# Editing a minibinder against an RmlD-like protein

The target is an RmlD-like substrate binding domain-containing protein from Actinomycetes.

Target sequence: MPDPVTPYGAAKAAAETGVLLVHPGAVVARTSLIIGDGKSEHERAVHELATGARDGVLFTDDIRCPVHVADLAAALLELASADTSGMHHLGGSEALSRHELGTLIARRDGLDATQLPTGLRAHTALRGPLDVRLDSRATQRRLRTTLRGAHQFLTPTA

Starting binder: MEKEKKFPDLQLYLVKKGKEIYLVAATPSKPKKFIRIPLPDNSKISDDLIDKLKELLEDFEDMIEKN

Co-folded model of the target and the binder:
Amino acid sequence: MPDPVTPYGAAKAAAETGVLLVHPGAVVARTSLIIGDGKSEHERAVHELATGARDGVLFTDDIRCPVHVADLAAALLELASADTSGMHHLGGSEALSRHELGTLIARRDGLDATQLPTGLRAHTALRGPLDVRLDSRATQRRLRTTLRGAHQFLTPTA
Amino acid sequence: MEKEKKFPDLQLYLVKKGKEIYLVAATPSKPKKFIRIPLPDNSKISDDLIDKLKELLEDFEDMIEKN
Repeated sequence: MPDPVTPYGAAKAAAETGVLLVHPGAVVARTSLIIGDGKSEHERAVHELATGARDGVLFTDDIRCPVHVADLAAALLELASADTSGMHHLGGSEALSRHELGTLIARRDGLDATQLPTGLRAHTALRGPLDVRLDSRATQRRLRTTLRGAHQFLTPTA
Repeated sequence: MEKEKKFPDLQLYLVKKGKEIYLVAATPSKPKKFIRIPLPDNSKISDDLIDKLKELLEDFEDMIEKN
């Protein structure tokens, strides 16, 4: 019988519950798509789709709460510095489809968003949930760092 | 029987032990990656420390997206 308290057993049993059983003082953060200042795979994919360098589509039925990497990093360090433990949601404050996110990235980066192809993930063989919204309001109340929504952090500067 | 929603694509585990932080990234389908982040003093969160963590988080995201 596998030992459920080993790292292997904890990984097989469940991610969040297993971590807290082994490390009861841990902070377990649920996050969403991590968006940077041009460096993430999400941004690279949008650039390549908009210029035709990559085949594929941006799904209109795949809903997430993208978070800026700087907000996420600052929030993680805030939680680590506090005497906190347990589950925290660290997603951005807005729910968007992958296509809506791609449109915002394209516009920030001076690309033609009308060139972004669209599709439905429900019509593909891809597995997993389509709508994965994170409600980060409870954690946000504990933070001085604002977990910005995508319209806030992807707006071009002046 | 009710169906539960899956967790988000990326889960980050932050374990504080003394003056050290362990950042663990996991997906539902793949084994975890571990990065140790020594925090020599947590009385101030510097821009340099935030920048280092940003780089680590981007590396985790790239790893997750390729799976």

All structures and binding changes described here are computed predictions, not experimental observations.

## Step 1: F7->I and Y13->F

Is binding gained or reduced with F7->I and Y13->F?

Neither; predicted binding is about unchanged. On the binder's first strand, Y13 rests against target V19 and V28. F13, lacking the hydroxyl, keeps both and adds target A15 and E16. In a binder loop, F7 has no steady partner, and I7 only grazes target R98. The starting design remains the reference, the best so far, on which the next step builds.

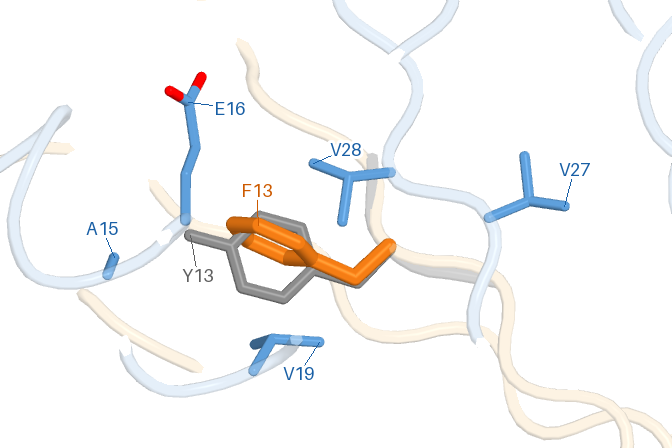
Y13->F beside target A15, E16, V19, V27 and V28, with the old side chain gray, the new one orange and target residues blue. These views use one predicted model apiece and draw its polar contacts as dashes; the description keeps to bonds found in a majority of the models.

## Step 2: D9->Q

Could you say whether D9->Q is a favourable edit?

It is predicted to be neutral. This binder loop position has no lasting contact with the target as either an acid or an amide. The pose shifts, and binder Q11 stops leaning on target E16. The reference stays.

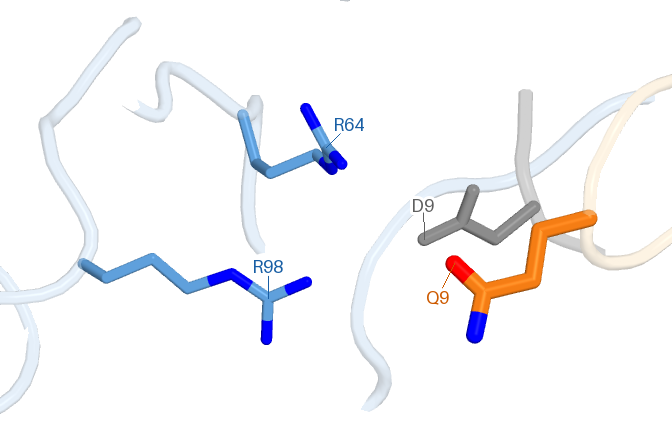
D9->Q, with target R64 and R98.

## Step 3: L49->K

Is L49->K a gain or a loss for binding?

Seemingly a wash, as modelled. L49, on the binder's first helix, touches target L77, while the charged lysine finds no steady partner. The pose shifts, and binder K16 gains contact with target A80 and a hydrogen bond to the backbone of A82, which may compensate. L49 is retained.

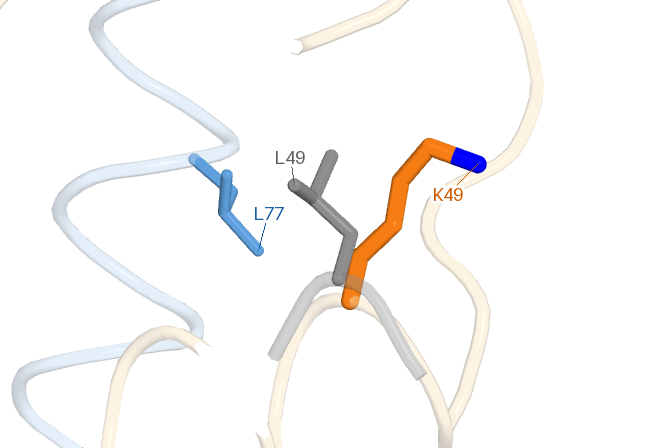
L49->K, with target L77.

## Step 4: K16->I and E65->D

Is binding stronger or weaker with K16->I and E65->D?

Stronger, by prediction. On the binder's first strand, K16 hydrogen-bonds to the backbone of target A80. I16 instead pairs backbone to backbone with target V27 and nestles among V27, L76, L79 and A80, a nonpolar patch that should suit a branched hydrocarbon. On the binder's helix, the shorter D65 loses the contact E65 makes with target E41.

The pose shifts too, with the backbone bond to target A29 passing from binder L12 to L14. I16 offers a plausible explanation, but neither edit is tested alone. Both enter the new reference.

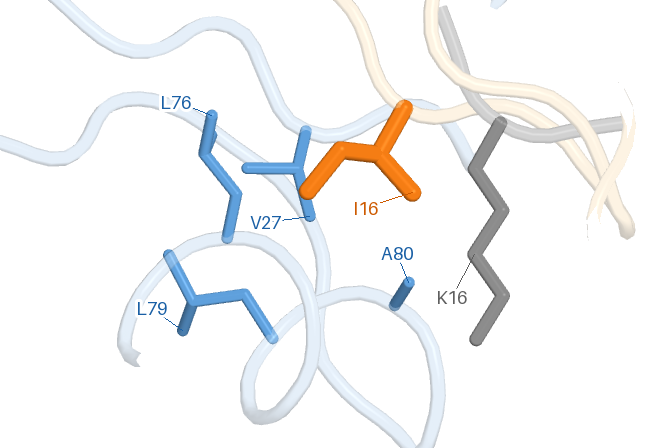
K16->I among target V27, L76, L79 and A80, with the earlier binder laid onto the variant's pose.

## Step 5: K30->E

Does K30->E increase or reduce binding?

It increases predicted binding. The edit reverses a charge on the binder's third strand, where neither side chain keeps in touch with the target. In the shifted pose, binder Q11 hydrogen-bonds to target R30 and binder I45 meets target E78. The effect may be indirect, since no contact at the edited site explains it. E30 joins the reference.

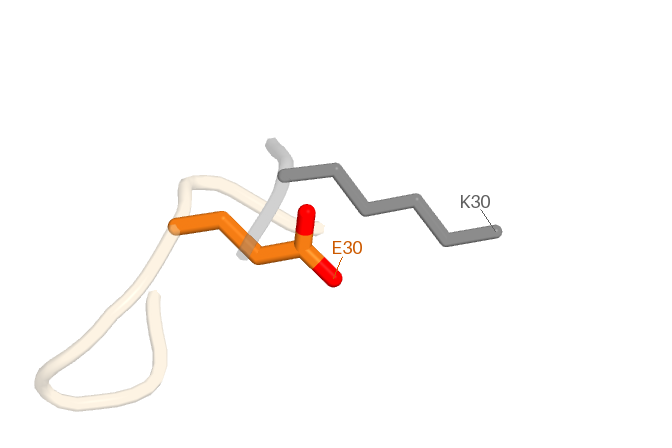
K30->E, with no target residue near enough to draw.

## Step 6: I16->W and K54->L

Are I16->W and K54->L favourable for binding?

No, they are predicted to be highly unfavourable. In the reference, binder I16 sits against target V27, L76, L79 and A80, and binder K54 reaches from the helix to target V69 and A70. The variant cannot be placed reliably, so its contacts are unknown. Tryptophan may be too bulky here, though this step cannot separate the edits. Both are dropped.

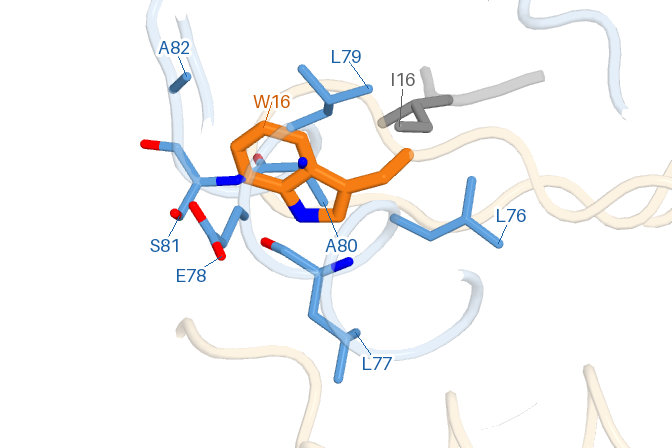
I16->W beside target L76 through A82, with the variant laid onto the earlier design's pose.

## Step 7: V15->I

Would you call V15->I a gain or a loss?

A gain, according to the prediction. Both side chains at this position on the binder's first strand lie against target V19. Isoleucine keeps the branching that suits a strand and adds a carbon, which may improve the fit. Binder Q11 also trades its hydrogen bond with target R30 for bonds to Y8 and K12, and binder I21 reaches target L76. I15 is carried into the reference.

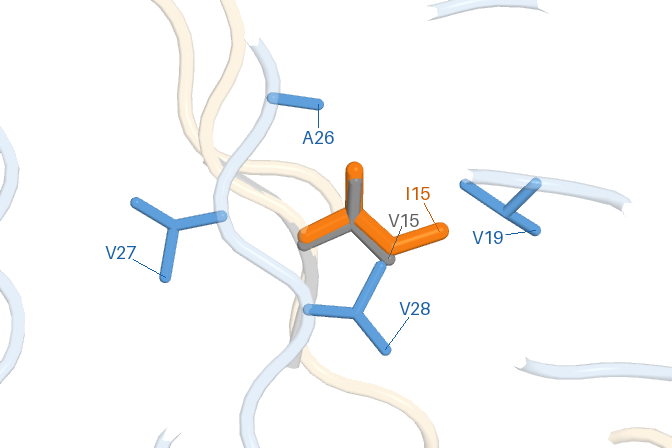
V15->I, with target V19, A26, V27 and V28.

## Step 8: L12->P and Y13->F

Which word fits binding after L12->P and Y13->F: stronger or weaker?

Weaker, as computed. Binder L12 only brushes target I34, whereas P12 forms a backbone hydrogen bond to target K12. Binder F13 keeps the tyrosine's contact with target E16 and adds K12 and A15, but binder Q11 loses its bond to target K12. Proline lacks an amide hydrogen and may strain the strand, although it is never tested alone. The reference is unchanged.

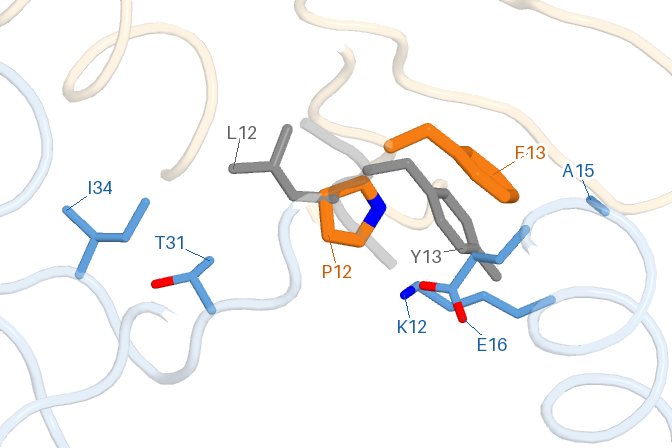
L12->P and Y13->F, with target K12, A15, E16, T31 and I34.

## Step 9: K33->L

Is binding gained or reduced with K33->L?

Reduced, in the prediction. Neither residue at this site on the binder's third strand engages the target steadily. Among other changes, binder E61 loses its hydrogen bond to the backbone of target I34. That may matter, but the contacts do not show how the edit causes it. K33 stays.

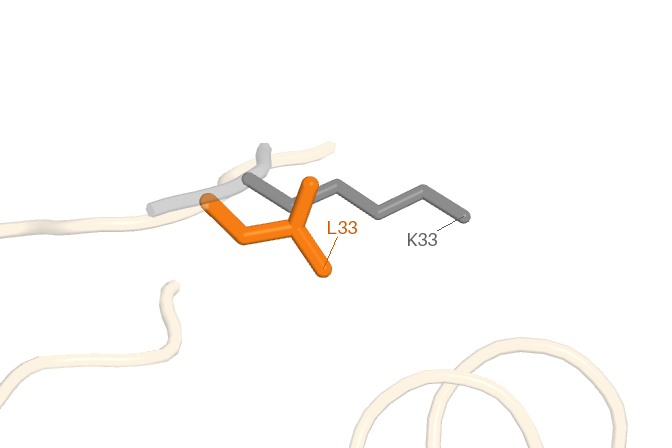
K33->L, with no target residue close enough to show.

## Step 10: D62->G

Could you tell me whether D62->G is favourable?

No, it is expected to be unfavourable. From the binder's helix, D62 forms a salt bridge with target R44 and a hydrogen bond to the backbone of target E41, despite that residue's like charge. Glycine merely skims E41, and binder K66 loses its salt bridge to it. The missing polar contacts probably contribute, and glycine's flexibility may also loosen the helix. The reference keeps D62.

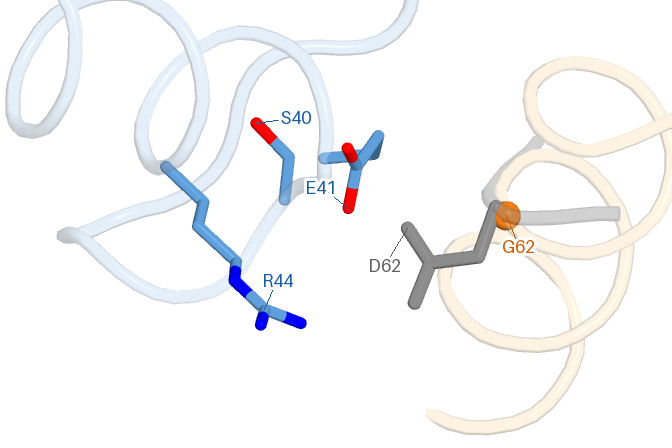
D62->G, with target S40, E41 and R44.

## Step 11: E4->L

Is E4->L a gain or a loss, in your view?

A large predicted loss. In a binder loop, E4 has no stable partner, while L4 finds a nonpolar one in target L126. Meanwhile, binder L14, I21 and D62 lose their packing against target A29, L76 and E41, respectively. The new contact may come at the expense of the main interface, though the size of the loss is hard to explain. The edit is discarded.

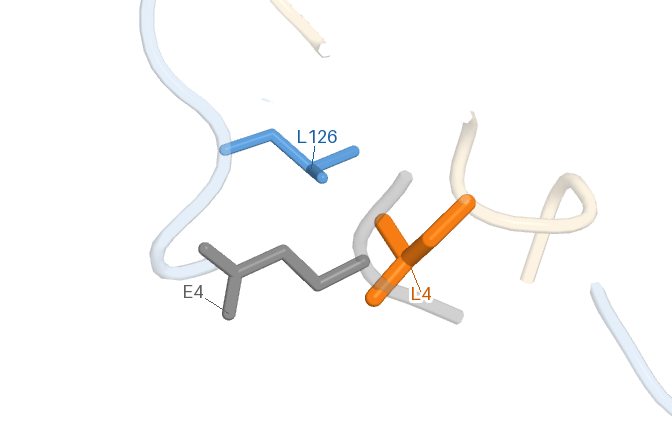
E4->L, with target L126.

## Step 12: K3->L and Q11->K

Do K3->L and Q11->K make binding stronger or weaker?

Weaker, as modelled. Binder K3, in a loop, grazes target L126, and L3 has no steady contact. On the binder's first strand, Q11 hydrogen-bonds to target Y8 and K12, whereas K11 gives up those bonds and puts a positive charge near target R30. Binder E4 gains salt bridges to target R64 and R98, apparently not enough to compensate. Repulsion is a plausible cause, but the edits are not separated. Neither is kept.

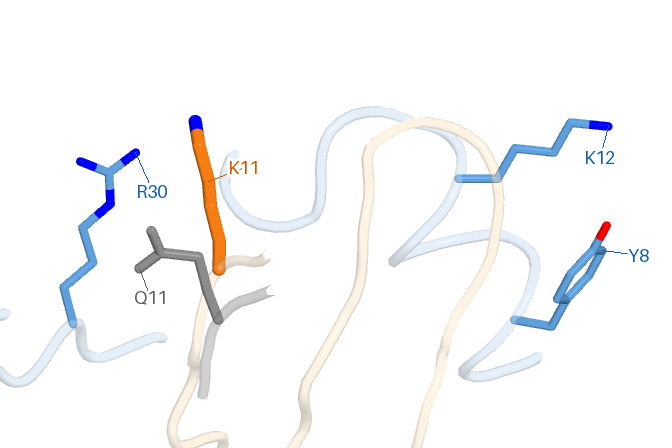
Q11->K, with target Y8, K12 and R30.

## Step 13: I16->A and L53->I

Does binding rise or fall with I16->A and L53->I?

Predicted binding falls sharply. In the reference, binder I16 covers target V27, L76, L79 and A80, and L53 on the binder's helix meets target A73 and L77. No trustworthy pose emerges for the variant. Alanine may be too small for its patch, and isoleucine suits a helix less well than leucine, so either could contribute. The reference stands.

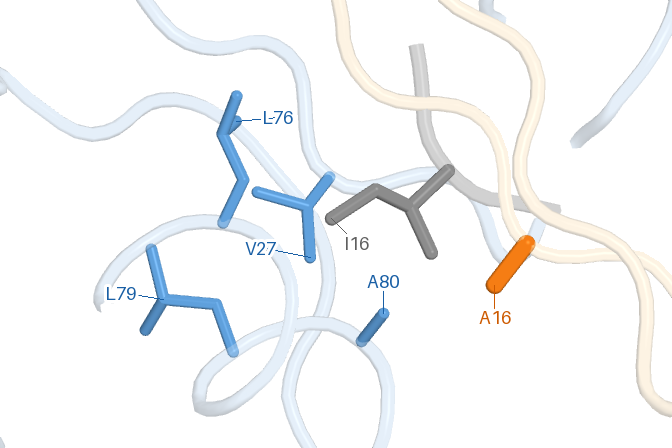
I16->A, with target V27, L76, L79 and A80.

## Step 14: L53->M

Is L53->M a favourable edit?

It is predicted to be neither favourable nor harmful. Methionine, flexible and similarly nonpolar, preserves the leucine's contacts with target A73 and L77. Other contacts are traded: binder I21 gains target L77, for example, while binder I16 loses target L76. L53 remains in the reference.

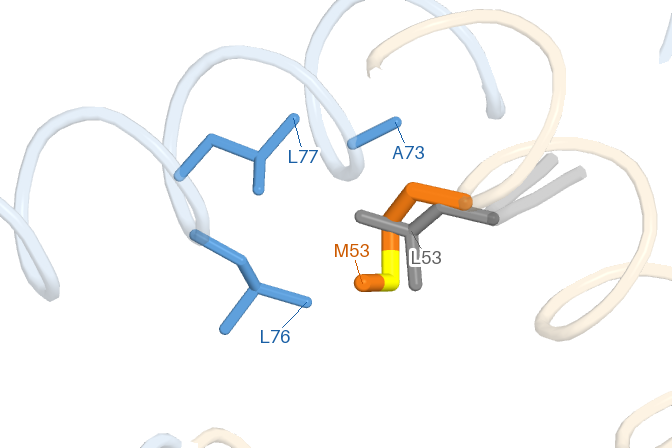
L53->M, with target A73, L76 and L77.

## Step 15: K54->I

Would K54->I count as a gain or a loss?

Seemingly neither; computed binding is about the same. Both residues reach from the binder's helix to target V69 and A70. This suggests that lysine contributes through its hydrocarbon stem and that its charge is dispensable. The reference keeps K54.

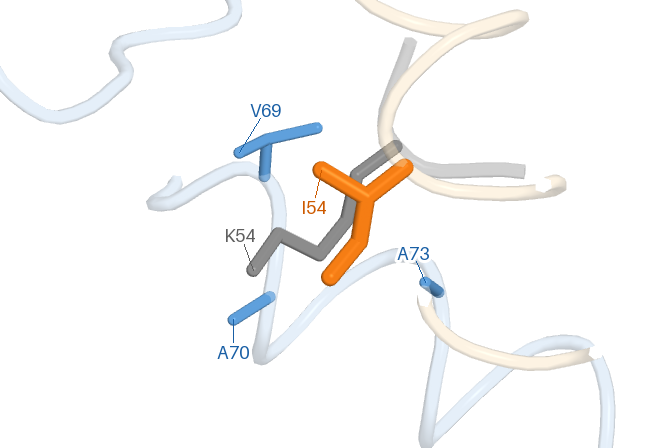
K54->I, with target V69, A70 and A73.

## Step 16: I16->Y

Is binding stronger or weaker with I16->Y?

Far weaker, by prediction. Binder I16 bonds to the backbone of target V27 and fits against V27, L76, L79 and A80, while Y16 only brushes target G25, A26 and V27. The pose shifts, binder L14 loses its backbone bond to target A29, and binder Q11 lets go of target Y8 and K12. The large, polar-tipped ring probably cannot fit with the strands paired. A need for the right size would also fit the tryptophan and alanine variants, although each carries a second edit. I16 stays.

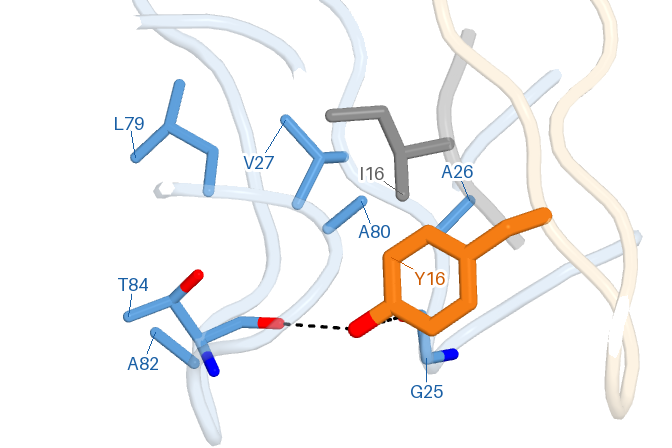
I16->Y, with target G25, A26, V27, L79, A80, A82 and T84.

## The resulting design

The best design is the reference from step 7, carrying V15->I, K16->I, K30->E and E65->D. It is predicted to bind far better than the start, and its interface is modelled with confidence.

Final binder: MEKEKKFPDLQLYLIIKGKEIYLVAATPSEPKKFIRIPLPDNSKISDDLIDKLKELLEDFEDMIDKN

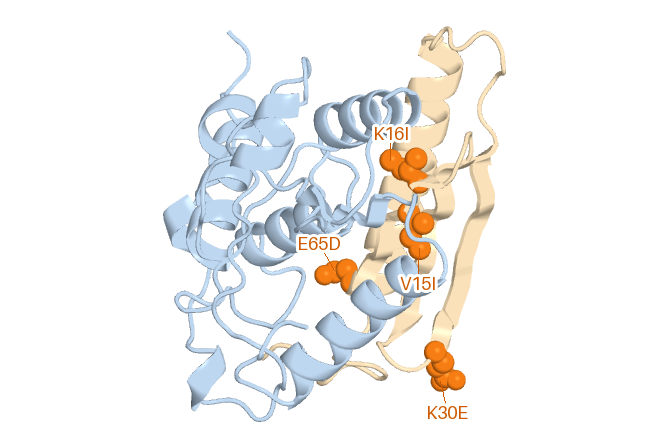
The final complex, with the target pale blue, the binder pale orange and side chains that differ from the start as orange spheres.

## What does this target want from a binder?

The predictions favour a strand that pairs with the target's own, binder L14 with target A29 and binder I16 with target V27. Position 16 appears to need a medium-sized nonpolar side chain. Isoleucine is preferred to valine at binder position 15, against target V19, and the neutral amide of binder Q11 suits target Y8 and K12.

On the binder's helix, L53, K54 and L57 cover the nonpolar target surface running from V69 to L77. Methionine is tolerated at 53 and isoleucine at 54. Farther along, the modelled contacts turn polar: binder E61 bonds to target I34 and H42, binder D62 to target R44, and binder K66 to target E41.

The predictions argue against tyrosine at binder position 16 and glycine at 62. Paired edits also cast doubt on tryptophan or alanine at 16, proline at 12 and lysine at 11. Binder positions without steady target contacts matter as well: glutamate is favoured over lysine at 30, while leucine is disfavoured at both 4 and 33.